# Design review: an antibody Fv against a chemoreceptor zinc-binding domain

The starting design was an antibody Fv modelled against a largely helical surface of a chemoreceptor zinc-binding domain-containing protein from Methylococcaceae. All structures and binding effects described here came from computational prediction, and none was measured.

Target sequence: MISFSNYMVQHVLYINGIQKCLKQHTEFNHKKPTECAFGKMFYADIKPKLDAFPKNKQDVIHELEQTHTAFHNAALRISHDNPDIEAAKQDAWLYSSKLINLLNGLEKM

Starting design: VH: QVQLVQSGAEVKKPGASVKVSCKGSGYNFARHFIHWVRQAPGQRLEWIGEINAYLGLKYYNQKFKGRVTLTVDISASTAYMELSSLRSEDTAVYYCARLSLVGLLYAGLSVWGQGTLVTVSS VL: DVVMTQSPLSLPVTPGEPASISCRSSQSSSLSFFLNNLNWYLQKPGQSPQLLIYGISDRASGVPDRFSGSGSGTDFTLKISRVEAEDVGVYYCMQNLLGSATFGQGTKVEIK

Backbone model:
Amino acid sequence: MISFSNYMVQHVLYINGIQKCLKQHTEFNHKKPTECAFGKMFYADIKPKLDAFPKNKQDVIHELEQTHTAFHNAALRISHDNPDIEAAKQDAWLYSSKLINLLNGLEKM
Amino acid sequence: QVQLVQSGAEVKKPGASVKVSCKGSGYNFARHFIHWVRQAPGQRLEWIGEINAYLGLKYYNQKFKGRVTLTVDISASTAYMELSSLRSEDTAVYYCARLSLVGLLYAGLSVWGQGTLVTVSS
Amino acid sequence: DVVMTQSPLSLPVTPGEPASISCRSSQSSSLSFFLNNLNWYLQKPGQSPQLLIYGISDRASGVPDRFSGSGSGTDFTLKISRVEAEDVGVYYCMQNLLGSATFGQGTKVEIK
Repeated sequence: MISFSNYMVQHVLYINGIQKCLKQHTEFNHKKPTECAFGKMFYADIKPKLDAFPKNKQDVIHELEQTHTAFHNAALRISHDNPDIEAAKQDAWLYSSKLINLLNGLEKM
Repeated sequence: QVQLVQSGAEVKKPGASVKVSCKGSGYNFARHFIHWVRQAPGQRLEWIGEINAYLGLKYYNQKFKGRVTLTVDISASTAYMELSSLRSEDTAVYYCARLSLVGLLYAGLSVWGQGTLVTVSS
Repeated sequence: DVVMTQSPLSLPVTPGEPASISCRSSQSSSLSFFLNNLNWYLQKPGQSPQLLIYGISDRASGVPDRFSGSGSGTDFTLKISRVEAEDVGVYYCMQNLLGSATFGQGTKVEIK
């Protein structure tokens, strides 16, 4: 049984870590999509069993993977030496918002 | 200055549609959510939905049962709310508001349009 | 759907006295504990709403420090330490869970 609530928790904890570094004016140690807690669980428990899900659920899980990767690509640009850091924050917020919506939808399927 | 300017008041008959515009200035329009909120006379604020053009995200209050359509014209920096099959209870002031980030976890509707009165009467 | 319930619905106050408004959510989602994205808005007579508080307790830019927010879970409070004449209007709480936002009924604050 897959609980997508655990993925939501791990995503929020990751964002809290970034927010803490922004507040302290320190650099966050960004992880690859495969190396964060979300990614470790996803690529161990969900991705290998993707074909066992109903087709409509498979499509949402694929979009979840893409969105999680896009979140990390945007979050990586959150650095104090990036002149476009505010755009990076906005992009990370938008992908995070989409990710949470996808997880909530998956939890109800 | 960040501003949202809405189209003028409208009077409509039951069964018609209305399309309210919300033009943004002073910021990167496509990257922020625009929320739509209405207020019938003497009533509470009521959330209608939200739209983000950059990612193509749209979310609606189920109460409107598919009667609402939100769109954005990025080149005109303008969001639109269309409400169809109007009823007398749809008489309200309709607001747009921009969601502004405060950090990565928190956001608020910090910039509001002036409101558009839509009157539905026979 | 989430229902936000405010109390009281009408609050007459004497200038200089404190005021307190409560807001209760009908349910706590797994995300609300971590996101805490509850806002407070003031709508002065004849005006558009204005943001007072975001994230339960943080004041928006330009909001006086006599306004404070608190709460957790399903129970939230806005306090005005000393009400001024300019504080009259209708106060709304709003819980914004992405794709689903809900306002409370409003609390009308009046000078009396």

Residues are numbered sequentially along each chain, not by an antibody numbering scheme.

The Fv lay across two helical stretches of the target. In CDR-H3, heavy-chain L99, L101 and A107 gathered around target W93, while heavy-chain L104 settled among target I15, I18, L22, I78 and K89 and made a backbone hydrogen bond to target Q19. Heavy-chain F33, Y54 and L55 covered target L94, and nearby, heavy-chain R31 formed a salt bridge with target D91. Light-chain L31 and F34 rested on the patch formed by target M8, V9 and V12, and light-chain L98 met target S97.

Each variant was built on the best design so far, the incumbent, and compared with it.

## Heavy-chain Y54->H and L99->F

The variant combining heavy-chain Y54->H and L99->F ranked worse than the starting design and was dropped. Y54 in CDR-H2 had leaned on target L94, and L99 in CDR-H3 on target W93. The variant could not be placed reliably, so its contacts were unknown. Histidine may have been too polar a cover for leucine, or phenylalanine too bulky beside tryptophan, but the two effects could not be separated.

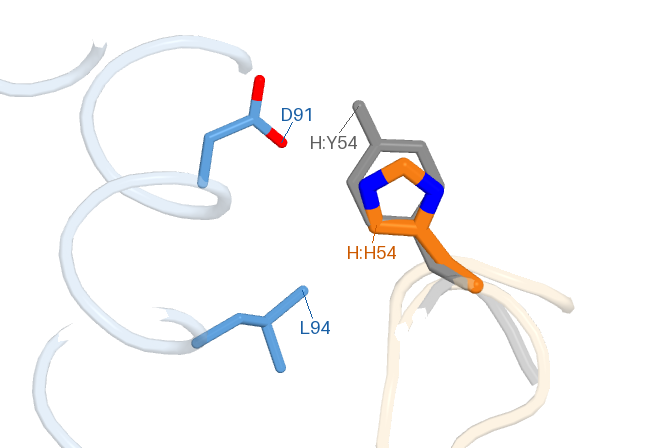
Heavy-chain Y54->H is laid onto the earlier design's pose near target D91 and L94, with the old side chain gray, the new one orange and target residues blue. Dashes in these pictures mark polar contacts in a single prediction; the description keeps to bonds found in a majority of the models.

## Heavy-chain R31->G and Y59->D

Predicted affinity decreased sharply with heavy-chain R31->G and Y59->D, and the incumbent stayed. R31 in CDR-H1 had supplied the salt bridge to target D91 and a backbone hydrogen bond to target Q90, while Y59 in CDR-H2 had lain against target N101. No dependable pose emerged. Glycine cannot form a salt bridge, and aspartate replaces a broad ring with a short, charged group, so either mutation could have contributed.

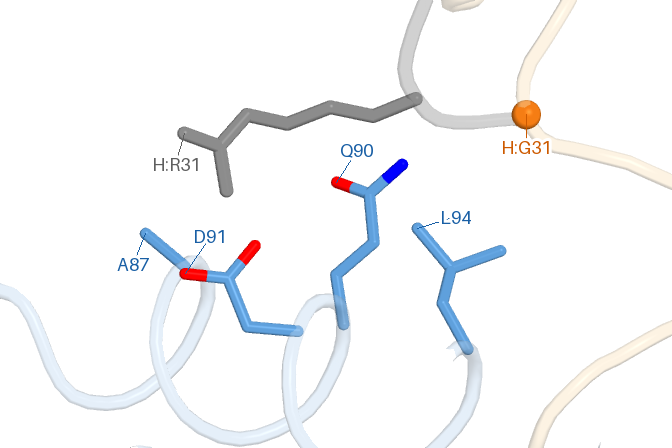
Heavy-chain R31->G is shown with target A87, Q90, D91 and L94.

## Light-chain F34->V

Light-chain F34->V was predicted to be neutral and was not kept. The phenylalanine in CDR-L1 had reached target V9 and V12, whereas the shorter valine held no consistent contact. Since the ranking hardly moved, the ring's packing probably contributed little in this design.

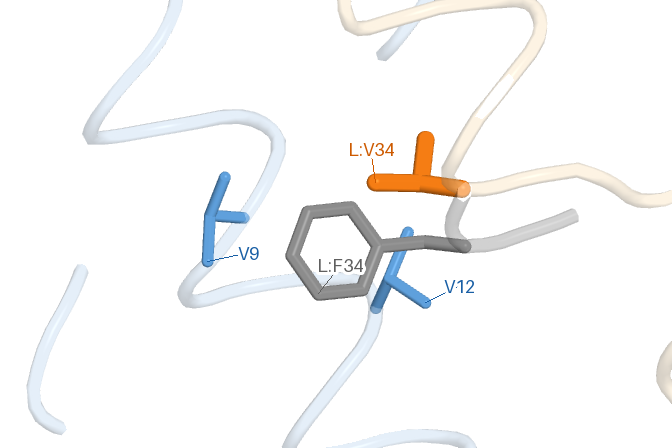
Light-chain F34->V is shown beside target V9 and V12.

## Heavy-chain L57->Y

With heavy-chain L57->Y, the design ranked lower, so leucine was retained. This CDR-H2 residue had packed against target K98, whose long side chain offers a nonpolar surface below its charged tip. The tyrosine variant had no trustworthy placement. A larger, more rigid ring may have fitted poorly, although no contacts were available to confirm that.

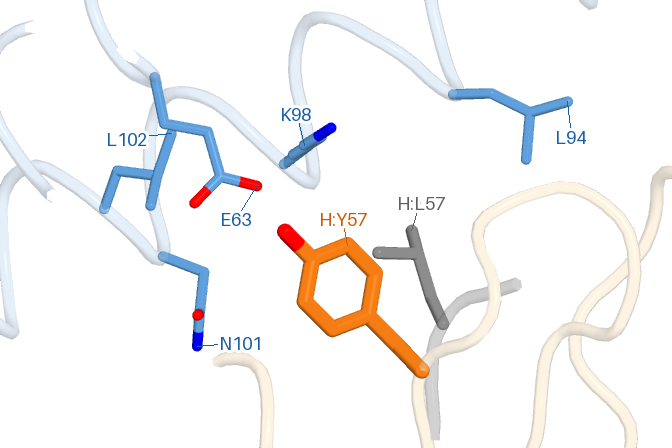
Heavy-chain L57->Y is shown among target E63, L94, K98, N101 and L102.

## Heavy-chain R31->Y

Heavy-chain R31->Y was predicted to be strongly deleterious and was rejected. Arginine had engaged target Q90 and D91, and with tyrosine the binding pose became uncertain. This single mutation showed that the position mattered in its own right. Tyrosine is large and can hydrogen bond, but it has no positive charge, which suggested that the pairing with target D91 was the important loss.

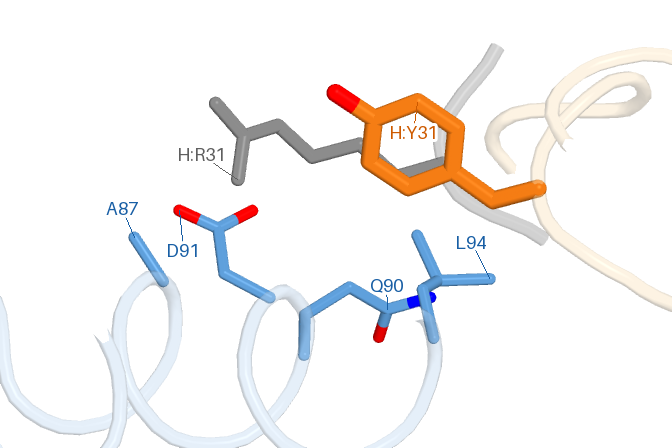
Heavy-chain R31->Y is shown near target A87, Q90, D91 and L94.

## Heavy-chain R31->N and L105->V

Pairing heavy-chain R31->N with L105->V decreased predicted affinity, and neither was carried forward. Asparagine removed the charge that had faced target D91, and valine shortened a CDR-H3 side chain that had touched target I15. The pose was too uncertain to give new contacts. The result agreed with a need for positive charge at heavy-chain position 31, though the valine may have shared the blame.

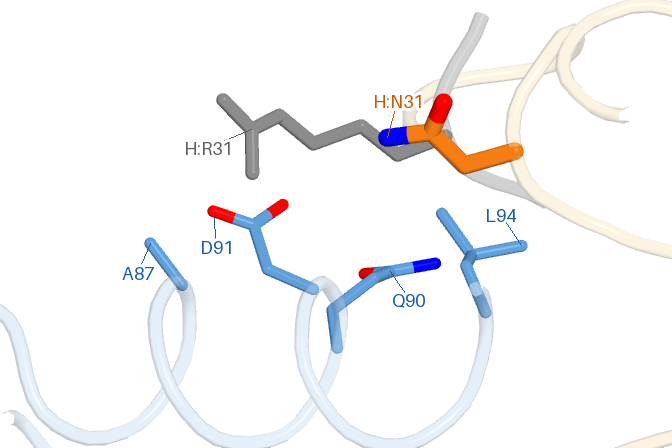
Heavy-chain R31->N is shown alongside target A87, Q90, D91 and L94.

## Heavy-chain N52->Q and G103->A

Heavy-chain N52->Q with G103->A ranked about level with the incumbent, which stayed in place. In CDR-H2, asparagine and glutamine alike only grazed target L94. In CDR-H3, the glycine had brushed target Q19, and alanine added a similarly faint touch on target W93. Each mutation added one carbon without creating firm packing, which probably explained the lack of change.

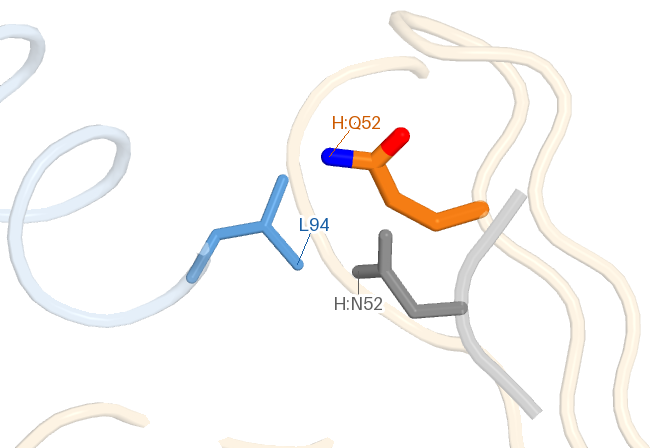
Heavy-chain N52->Q is shown next to target L94.

## Heavy-chain Y54->R

The heavy-chain Y54->R variant ranked worse and was set aside. Arginine gave up the tyrosine's packing on target L94 and formed a salt bridge with target D91 instead. That aspartate already had a partner in the incumbent, heavy-chain R31, so a second charge may have been worth less than the nonpolar cover it replaced. The earlier histidine variant fitted this reading, although it carried another mutation.

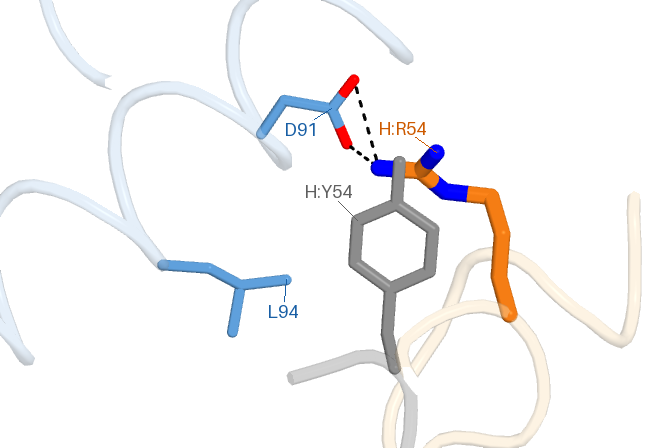
Heavy-chain Y54->R is shown with target D91 and L94.

## Heavy-chain R31->K

Predicted affinity increased with heavy-chain R31->K, and this variant became the incumbent. Lysine kept the salt bridge to target D91, lost the backbone hydrogen bond to target Q90 and gained packing on target L94. Elsewhere, heavy-chain L57 took over packing against target N101 from heavy-chain Y59, and heavy-chain L55 lost its contact with target Y95.

Of the replacements tried at this position, only lysine preserved the positive charge. Its slimmer tip may have let it reach the aspartate while laying its carbon chain against the neighbouring leucine.

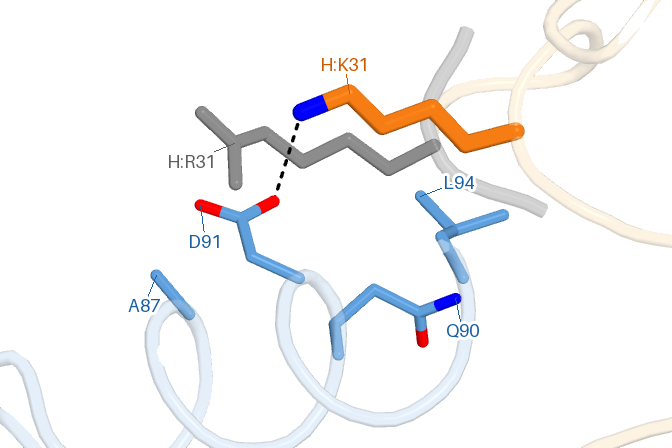
Heavy-chain R31->K is shown facing target A87, Q90, D91 and L94.

## Light-chain S30->I and F34->L

Together, light-chain S30->I and F34->L were predicted to be beneficial, and both joined heavy-chain K31 in the incumbent. The serine had made no lasting contact, whereas isoleucine packed against target V9. The phenylalanine, which in the preceding incumbent lay on target V12 and N16, gave way to a leucine that kept the V12 contact and made a backbone hydrogen bond to N16.

Branched aliphatic side chains plausibly suited this valine-bearing patch. Neither mutation was tested alone, so the gain belonged to the pair.

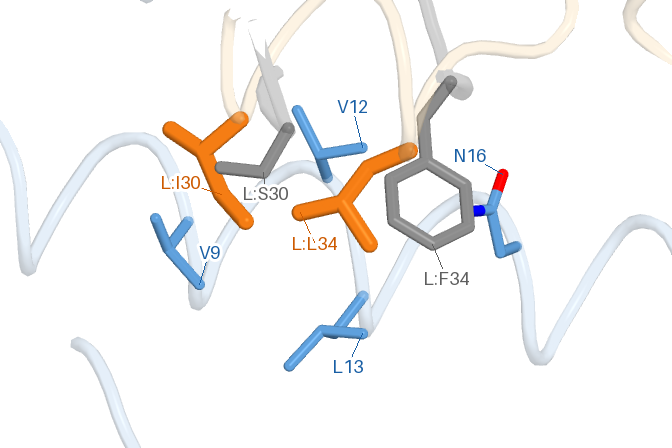
Light-chain F34->L and S30->I are shown with target V9, V12, L13 and N16.

## Heavy-chain H32->Y and light-chain L98->F

Combining heavy-chain H32->Y with light-chain L98->F left predicted affinity essentially unchanged, and the variant was not adopted. Tyrosine packed on target Q90, which the histidine had only skimmed. In CDR-L3, the leucine had contacted target S97, I100 and N101. Phenylalanine spread over target I15, W93, S96, S97 and I100, with a backbone hydrogen bond to N101.

Heavy-chain F33 and L55 also gained contacts, but heavy-chain Y54, L57 and L101 lost their packing on target L94, N101 and Q90, respectively. The gains and losses may have cancelled.

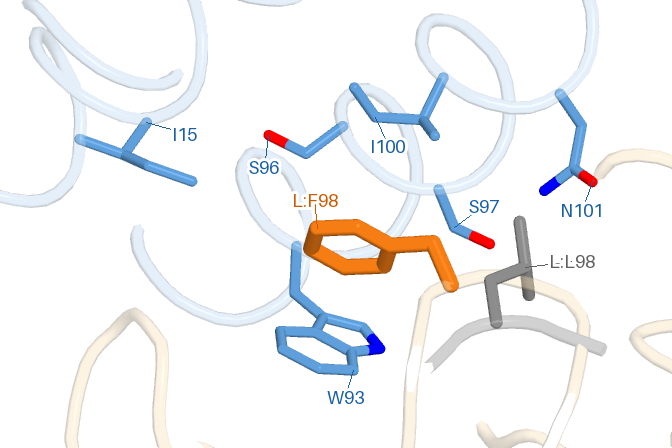
Light-chain L98->F is shown among target I15, W93, S96, S97, I100 and N101.

## Heavy-chain K31->R and light-chain L98->F

Heavy-chain K31->R with light-chain L98->F ranked about the same as the incumbent and did not replace it. Arginine kept the salt bridge to target D91 and exchanged packing on target L94 for packing and a backbone hydrogen bond at target Q90. Phenylalanine again reached target W93 and S96. Heavy-chain H32 and F33 gained packing, while heavy-chain L57 and Y59 lost contacts with target N101 and heavy-chain L104 lost target L22.

Because arginine had earlier ranked below lysine, its return may have masked a benefit from the phenylalanine, but this variant could not establish that.

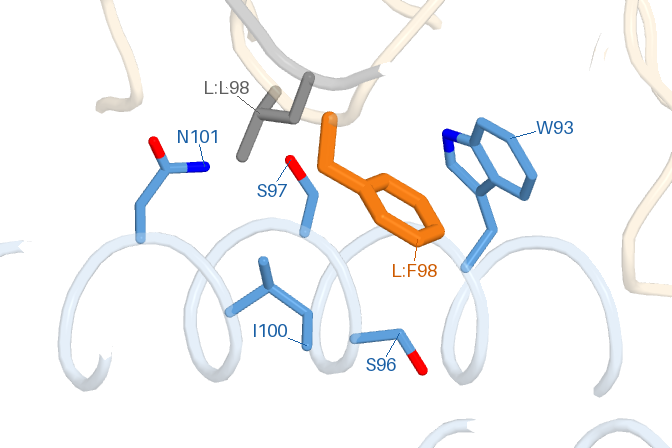
Light-chain L98->F is shown near target W93, S96, S97, I100 and N101.

## Heavy-chain Y106->P and light-chain L98->F

The variant carrying heavy-chain Y106->P and light-chain L98->F ranked higher and became the incumbent. In CDR-H3, the tyrosine had rested on target Q19, whereas proline lay against target W93. Phenylalanine kept the leucine's contacts with target S97 and I100 and traded N101 for W93. Heavy-chain F33 shifted from target W93 to L94 and S97, and heavy-chain N52 closed onto target L94. Heavy-chain L57 lost its packing, and Y59 its hydrogen bond, at target N101.

Both new residues thus met the same tryptophan. Proline rings pack well against aromatic faces and can stiffen a loop, either of which may have helped. The phenylalanine had been neutral with other partners, but neither mutation was tried alone, so the proline's effect could not be separated from that of the combination.

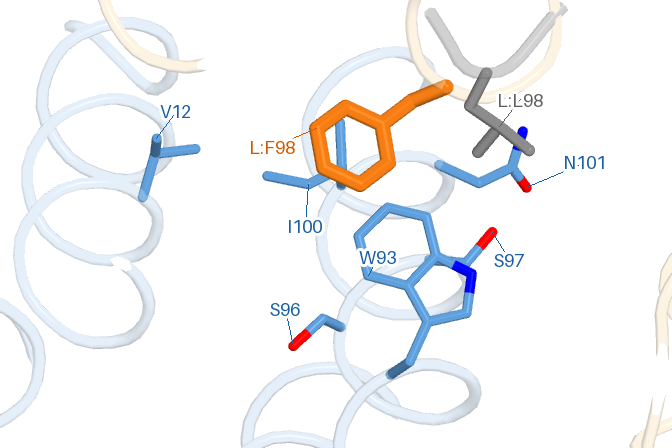
Light-chain L98->F is shown with target V12, W93, S96, S97, I100 and N101.

## Heavy-chain H32->Y

On its own, heavy-chain H32->Y was predicted to be neutral, and histidine stayed. In this incumbent the histidine both packed against target Q90 and hydrogen bonded to it, while tyrosine kept only the packing. Either ring appeared adequate here, with the larger one perhaps making up for the lost bond.

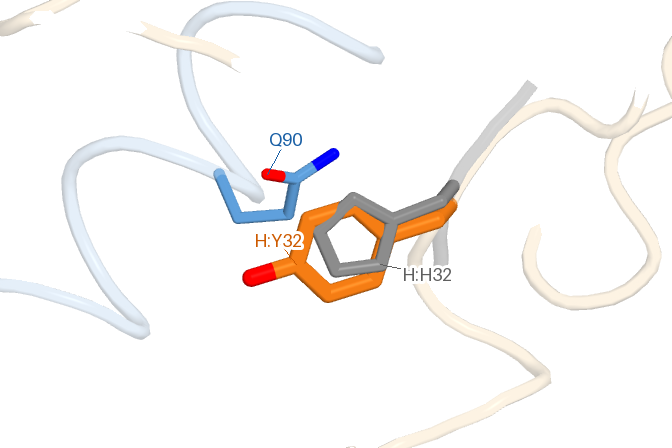
Heavy-chain H32->Y is shown beside target Q90.

## Light-chain L31->Q

Light-chain L31->Q decreased predicted affinity and was discarded. The leucine had covered target M8, V9 and V12. Glutamine left that patch and made only glancing contact with target I100 and N104, and light-chain L34 also lost its packing on target L13. A polar amide was probably a poor match for this methionine and valine surface.

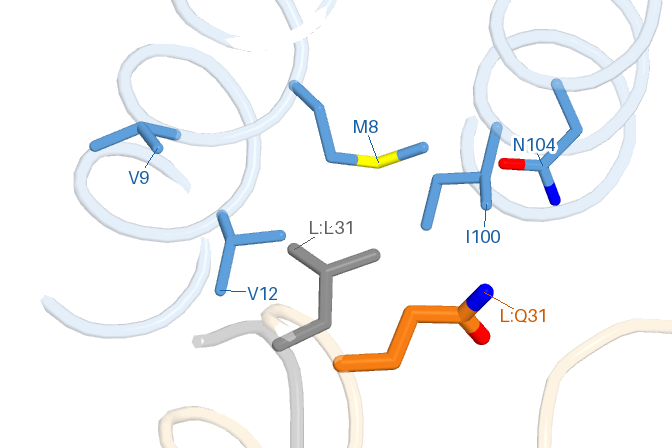
Light-chain L31->Q is shown with target M8, V9, V12, I100 and N104.

## The final design and what the target favored

The best design carried heavy-chain R31->K and Y106->P with light-chain S30->I, F34->L and L98->F. It ranked far better than the starting design, and its interface was predicted with confidence.

Final design: VH: QVQLVQSGAEVKKPGASVKVSCKGSGYNFAKHFIHWVRQAPGQRLEWIGEINAYLGLKYYNQKFKGRVTLTVDISASTAYMELSSLRSEDTAVYYCARLSLVGLLPAGLSVWGQGTLVTVSS VL: DVVMTQSPLSLPVTPGEPASISCRSSQSSILSFLLNNLNWYLQKPGQSPQLLIYGISDRASGVPDRFSGSGSGTDFTLKISRVEAEDVGVYYCMQNLFGSATFGQGTKVEIK

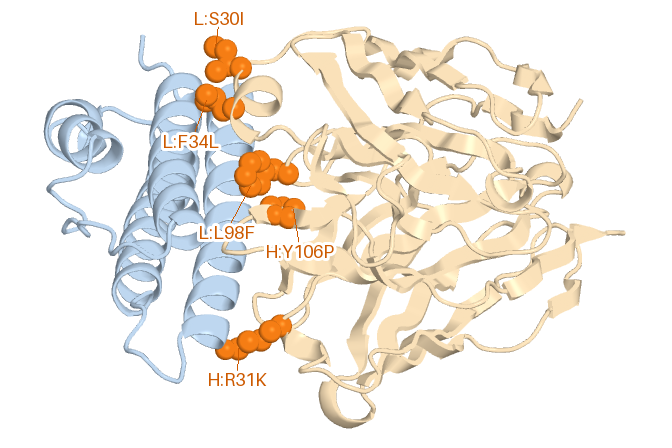
The whole final complex is shown with the target pale blue, the binder pale orange and the side chains that differ from the start as orange spheres.

The predictions favored a mostly nonpolar interface with one well-placed positive charge. That charge belonged at heavy-chain position 31, opposite target D91, where lysine ranked above arginine. Beside it, target L94 was covered by heavy-chain F33, N52, Y54 and L55. Target W93 was surrounded by nonpolar side chains, namely heavy-chain L101, L104 and P106 and light-chain F98. Heavy-chain L104 and L105 also covered target I15, and backbone hydrogen bonds tied CDR-H3 to target Q19. Over target M8, V9, V12 and L13, the preferred arrangement was aliphatic, with light-chain I30, L31 and L34, although position 34 had also tolerated valine.

The predictions disfavored every variant lacking the positive charge at heavy-chain position 31, as well as arginine in place of heavy-chain Y54, tyrosine in place of heavy-chain L57 and glutamine in place of light-chain L31. Extra contacts did not reliably raise predicted affinity. The variants that ranked higher kept the salt bridge while adding nonpolar packing on target V9, W93 or L94.